User: The target is an IS3/IS911 family transposase from Bacillota, possibly a single domain of it.

Target sequence: MRIKGVRKNLTLEDRVEVVKHYLEISRDYSETAIKFEVSYQQVYQWVQKYNKFGVDGLIDRRGKRKAEDELTEVEKLKLNIKLLEAKNRRIELENAFLKKLNELEGV

Starting nanobody, numbered sequentially like the target: QVQLVESGGGLVQAGGSLRLSCVVSGSVLNPIAVGWYRQAPGKQRELVAAITVSGETHYVDSVKGRFTISKDNAKKTVYLQMNSLKPEDTADYFCNLVSGPDMRYSVWGQGTQVTVSS

Computed backbone of the complex, before any changes:
Amino acid sequence: MRIKGVRKNLTLEDRVEVVKHYLEISRDYSETAIKFEVSYQQVYQWVQKYNKFGVDGLIDRRGKRKAEDELTEVEKLKLNIKLLEAKNRRIELENAFLKKLNELEGV
Amino acid sequence: QVQLVESGGGLVQAGGSLRLSCVVSGSVLNPIAVGWYRQAPGKQRELVAAITVSGETHYVDSVKGRFTISKDNAKKTVYLQMNSLKPEDTADYFCNLVSGPDMRYSVWGQGTQVTVSS
């Protein structure tokens, strides 16, 4: 349980976990916002930026967050792989559903 | 906790159009797809169309080219646009949500009646 009144500092890894949950599990901005105790607008914006720019869209380059811009290529690639694997698991589940529908309709 | 409510049914003349809505309320873990099904008197419930969360669509042959399934994620609503309606399309129409990591959870709405007159 999070202590009420403490401001949450979100790291890049935290933002990646939010986007991962949305893409793989929820597909619901409100549910994801509630689960991670962030705003609907934050989840929406992060998903849009991820869809447009990949993990680079999740990097905060403003003010005190310039250190995120200095991540190694390996660190960035690991985060991108994590999100791509989440998308793949979602696609595989949906394809299994569509395959079941074709089987139920006939040979 | 999760609830599906259909609307938009009614009486329409053959050749006419209707748009059905299926509103999903509540939180759903691992939503996979919403399907539209129909059941005519004395018949078994049959699939009409389905849409996955990612937007892939599936239609049975008898409705291809006449029916279109779509969704609005912001409104948590799935639509079935029914054009060129025939008396054979007369049925109760139900939406069904499939969810869970192994597709074993499903929730049905209570249905909306579509009647197509000659």

Every structure and binding outcome here is computed by a model that predicts and scores interfaces, and none is measured.

What does N30Y/P31V/T52G do to the nanobody?

Reply: Predicted binding is greatly reduced, so the starting design remains the baseline. In CDR1, N30 makes a backbone hydrogen bond with target I25, and P31 touches target S26 and bonds to R90 through its backbone. In CDR2, T52 hydrogen-bonds to target E94. The variant cannot be placed reliably, and no single substitution can be blamed.

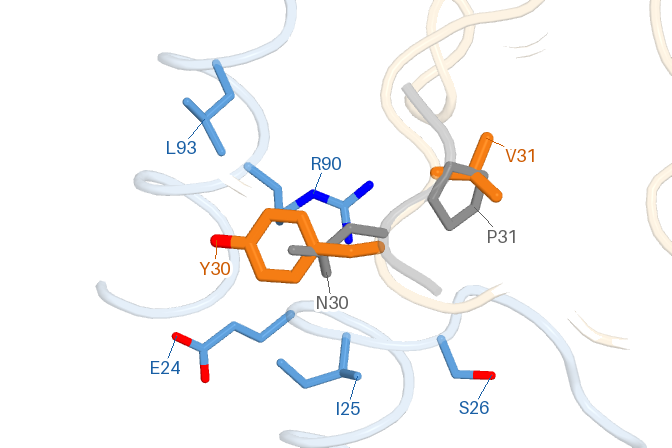
N30Y and P31V near target I25, S26 and R90, with old side chains gray, new ones orange and target residues blue. Only one of the repeated predictions is pictured each time, with dashes for its possible hydrogen bonds; the discussion ignores those that don't recur across predictions.

User: What about V28Y/N30K in CDR1?

Reply: This is a better predicted binder and becomes the baseline. V28 only grazes target S26, and Y28 finds no lasting partner. K30 still rests on target I25 but loses the backbone bond. Binder V53 gains target R90, while binder I32 leaves E94. These shifts do not clearly explain the gain.

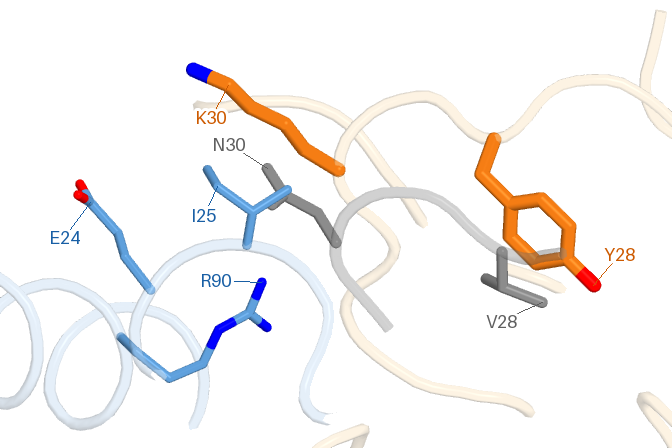
N30K and V28Y with target E24, I25 and R90.

User: And A50L in CDR2?

Reply: It is far inferior by the score and is dropped. A50 sits against target F97, whereas the leucine variant has no dependable pose. Leucine suits an aromatic neighbor chemically, so its bulk may be the difficulty in this particular baseline.

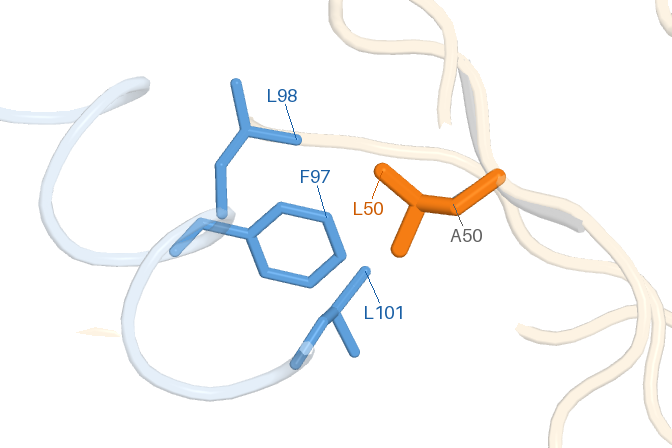
A50L overlaid on the earlier pose, beside target F97, L98 and L101.

User: How does S54E, also in CDR2, fare?

Reply: It is a much poorer predicted binder, and the baseline stands. S54 hydrogen-bonds to target E94 through both side chain and backbone. No convincing complex emerges with glutamate, plausibly because its negative charge repels E94.

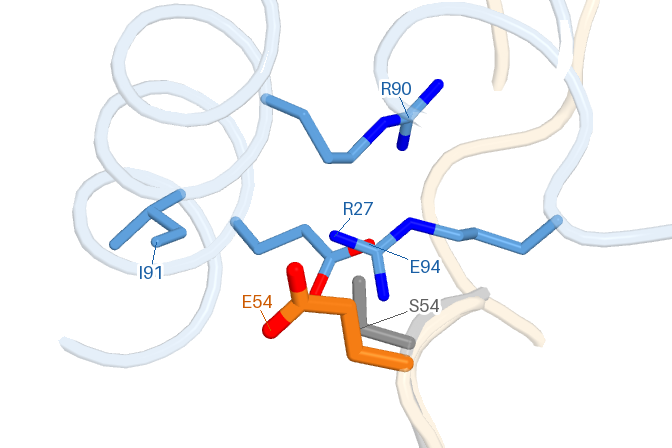
S54E overlaid on the earlier pose, among target R27, R90, I91 and E94.

User: What happens with I32L/S54Q/H58Q?

Reply: Predicted binding is sharply reduced, so none is kept. In the baseline, I32 in CDR1 lies against target L93 and F97, S54 bonds to E94, and H58 in CDR2 touches L101 and bonds to E105. The variant's pose is uncertain, and the separate effects are unknown.

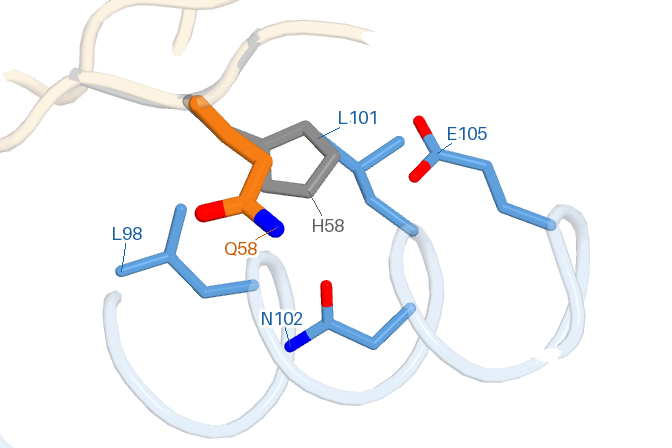
H58Q overlaid on the earlier pose, near target L98, L101, N102 and E105.

User: What does the step to S54L give?

Reply: Predicted binding is improved, making this the baseline. Leucine gives up serine's side-chain bond to target E94 but keeps the backbone one, and nestles among target R27, R90, I91 and E94. Binder E56 also picks up target L98. Covering I91 and the carbon stems of the charged residues apparently outweighs the lost bond.

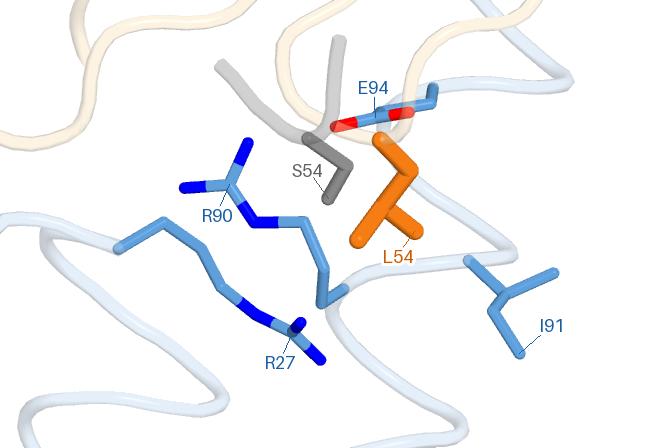
S54L among target R27, R90, I91 and E94.

User: And K30A?

Reply: Predicted binding is essentially unchanged, and K30 stays. Lysine lies along target I25 and L93, while alanine merely brushes I25. Lysine's charge and reach therefore seem to contribute little.

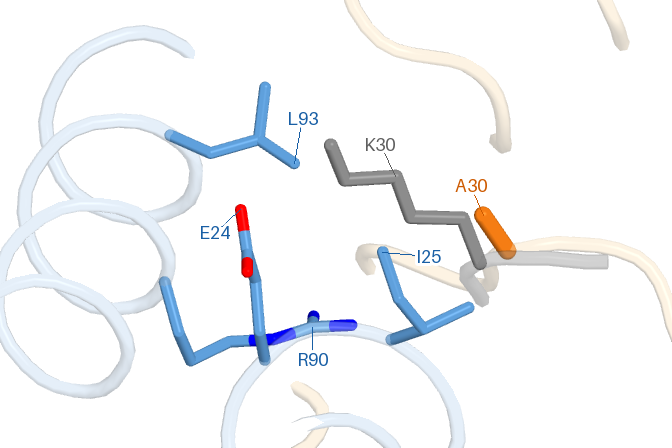
K30A near target E24, I25, R90 and L93.

User: What about Y59K in CDR2?

Reply: It is about level by the score and is not adopted. Tyrosine and lysine both only skim target E105, probably too distantly for the new positive charge to help.

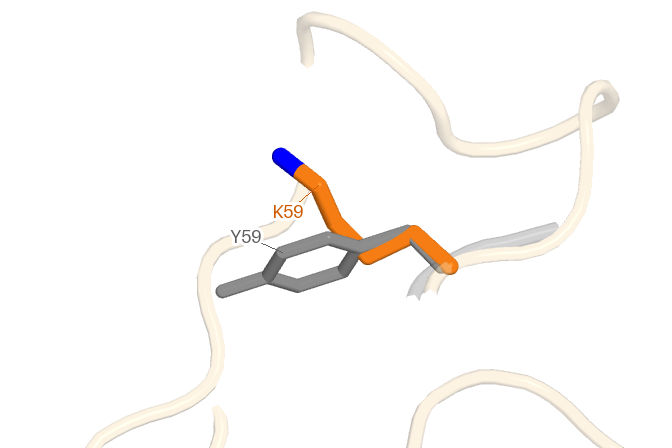
Y59K, with no target residue close enough to draw.

User: How does K30F/H58R compare?

Reply: It is superior by the score and becomes the baseline. F30 leaves target L93 but stays on I25 and restores the backbone bond there. R58 trades histidine's bond with target E105 for one to the V107 backbone, stretching across L98 and L101. Binder L29 gains target I25 and E31, and framework L47 gains E105, while A50 slips off F97 and L54 off R27. Arginine's long stem and polar tip may suit this end of the helix, but either substitution could account for the gain.

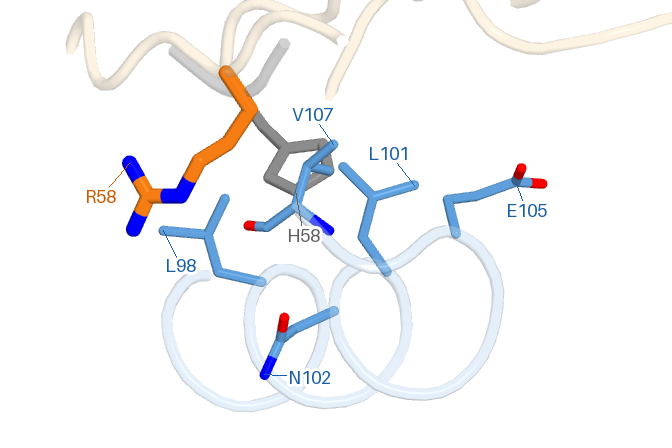
H58R with target L98, L101, N102, E105 and V107.

User: What comes of A50L/E56I?

Reply: Predicted binding is about the same, so the baseline holds. Here A50 hardly reaches target L101, while L50 meets both F97 and L101. Residue 56 in CDR2 leans on target L98 either way. Binder L47 loses target V107 and T52 loses F97, perhaps offsetting the new packing. Unlike in the earlier step, leucine is tolerated, so its fit seems to depend on the surrounding sequence.

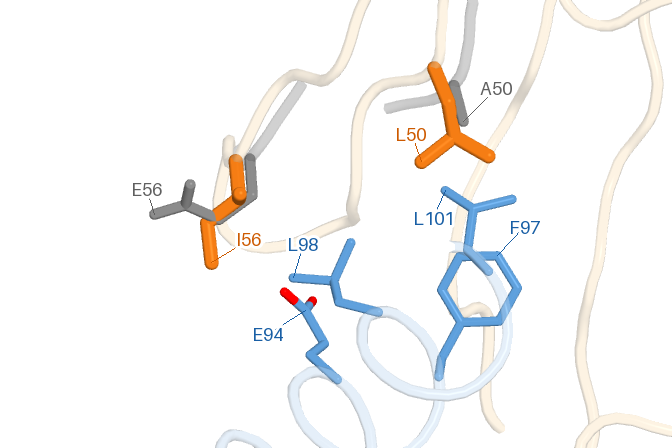
A50L and E56I beside target E94, F97, L98 and L101.

User: And A50L/S99T?

Reply: This is neither a better nor a poorer predicted binder, and it is set aside. L50 again reaches target F97 and L101, as binder L47 loses L101 and V107 and T52 loses F97. Residue 99 in CDR3 has no consistent target contact as serine or threonine.

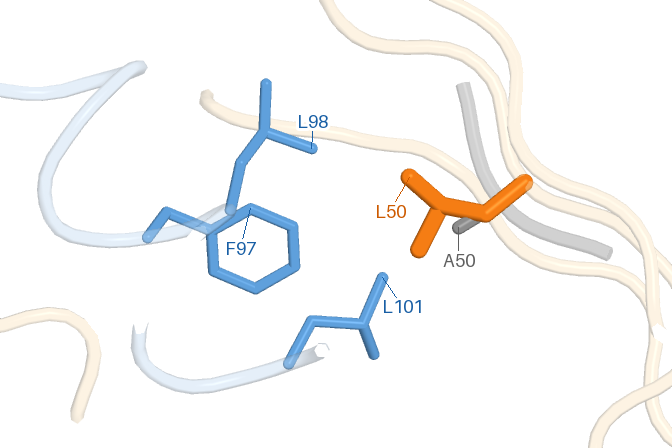
A50L beside target F97, L98 and L101.

User: What does E56I/Y105N do?

Reply: Predicted binding is heavily reduced, and both are discarded. I56 keeps the contact with target L98, and binder residue 105 in CDR3 engages the target in neither form. Although L54 regains target R27, CDR1 loosens: L29 leaves target I25, F30 loses its backbone bond, and P31 leaves S26. Since E56I was tolerated alongside A50L, Y105N is the likelier cause, perhaps through a change in loop support.

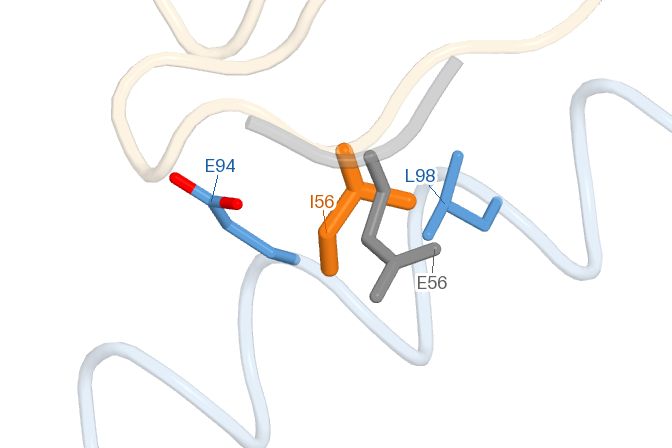
E56I near target E94 and L98.

User: What about F30V/E56I?

Reply: Predicted binding is roughly unchanged, so the baseline stays. V30 loses phenylalanine's packing and backbone bond with target I25, only brushing I25, R90 and L93, while I56 remains on L98. Binder L29 and P31 also lose contacts. In possible compensation, binder V53 reaches target R90, L54 reaches R27, and N73 bonds to the R27 backbone.

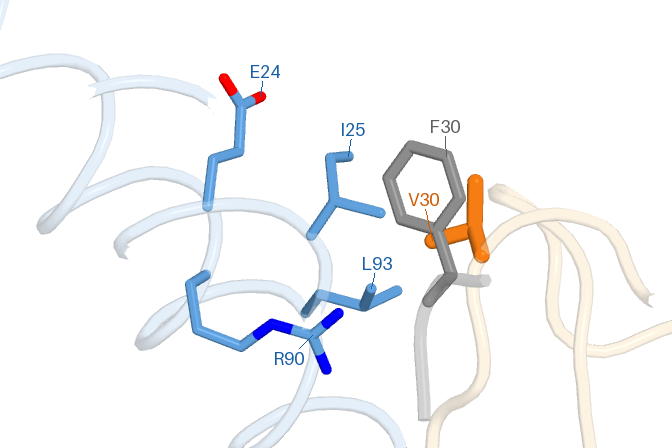
F30V near target E24, I25, R90 and L93.

User: How does A33L/L54R fare?

Reply: It is a far poorer predicted binder, with no reliable pose, and is dropped. A33 in CDR1 sits against target F97, and L54 against R90, I91 and E94. Leucine might crowd F97, or arginine might be repelled by target R27 and R90, but this step cannot separate the two.

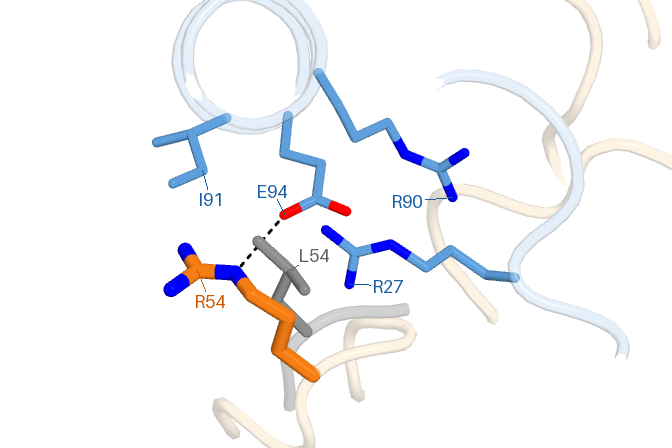
L54R among target R27, R90, I91 and E94.

User: And L29D/A33L/P101M?

Reply: The variant is greatly inferior by the score, leaving the baseline in place. L29 in CDR1 rests on target I25 and E31, A33 on F97, and binder P101 in CDR3 grazes L93. No trustworthy pose remains. Aspartate would bring a negative charge beside target E31, and A33L recurs from the previous step, but neither is isolated.

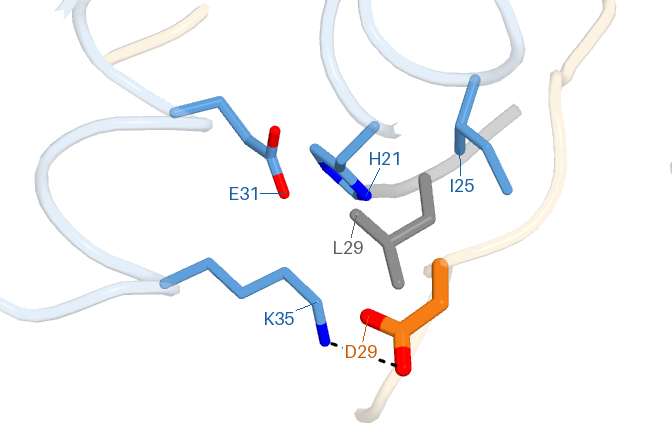
L29D near target H21, I25, E31 and K35.

User: What does Y28V/F30Y/A50L give?

Reply: Predicted binding is improved, and this becomes the baseline. The restored V28 lightly touches target S26, where tyrosine had no stable contact. Y30 keeps the packing and backbone bond with target I25 and adds L93. L50 spans target F97 and L101, while binder L47 loses L101 and V107 and T52 loses F97. Broader hydrophobic coverage may help, though the credit belongs to the combination.

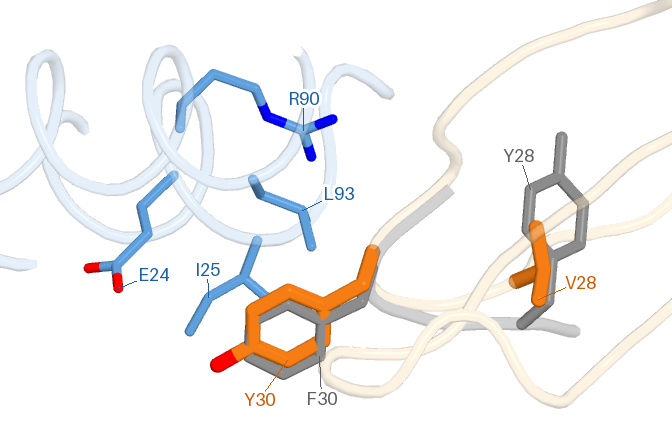
F30Y and Y28V with target E24, I25, R90 and L93.

User: Which design is best overall?

Reply: This latest one, carrying N30Y/A50L/S54L/H58R. It is a far better predicted binder than the start, with a confidently modelled interface.

Final sequence: QVQLVESGGGLVQAGGSLRLSCVVSGSVLYPIAVGWYRQAPGKQRELVALITVLGETRYVDSVKGRFTISKDNAKKTVYLQMNSLKPEDTADYFCNLVSGPDMRYSVWGQGTQVTVSS

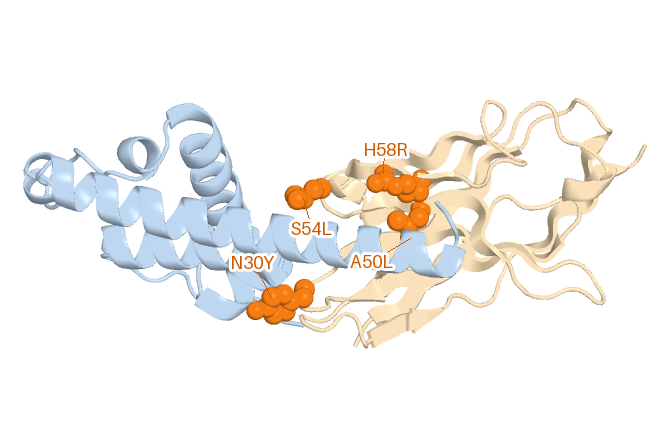
The final complex, with the target pale blue, the binder pale orange and side chains that differ from the start as orange spheres.

User: What does this target want from a binder?

Reply: The predictions favor hydrophobic cover along the target helix bearing L93, F97, L98 and L101. Binder I32, A33, L50, V98 and M103 surround F97, although leucine at 50 is part of a gain in only one combination and is very costly in an early baseline. Target E94 takes hydrogen bonds from binder T52 and the CDR2 backbone. Leucine at binder 54 is the clearest single gain, and a long arginine at 58 suits the helix end, though it is never tested alone.

At the target's second patch, the predictions favor binder L29 and an aromatic residue at 30 against I25, with P31 against S26 and framework K76 paired with D28. Smaller residues at 30 are tolerated, as are isoleucine at 56 and lysine at 59, without benefit.

They disfavor glutamate at binder 54. Glutamine or arginine there, A33L, L29D, Y105N and P31V/T52G also call for caution, though each appears only alongside other substitutions in much poorer predicted binders.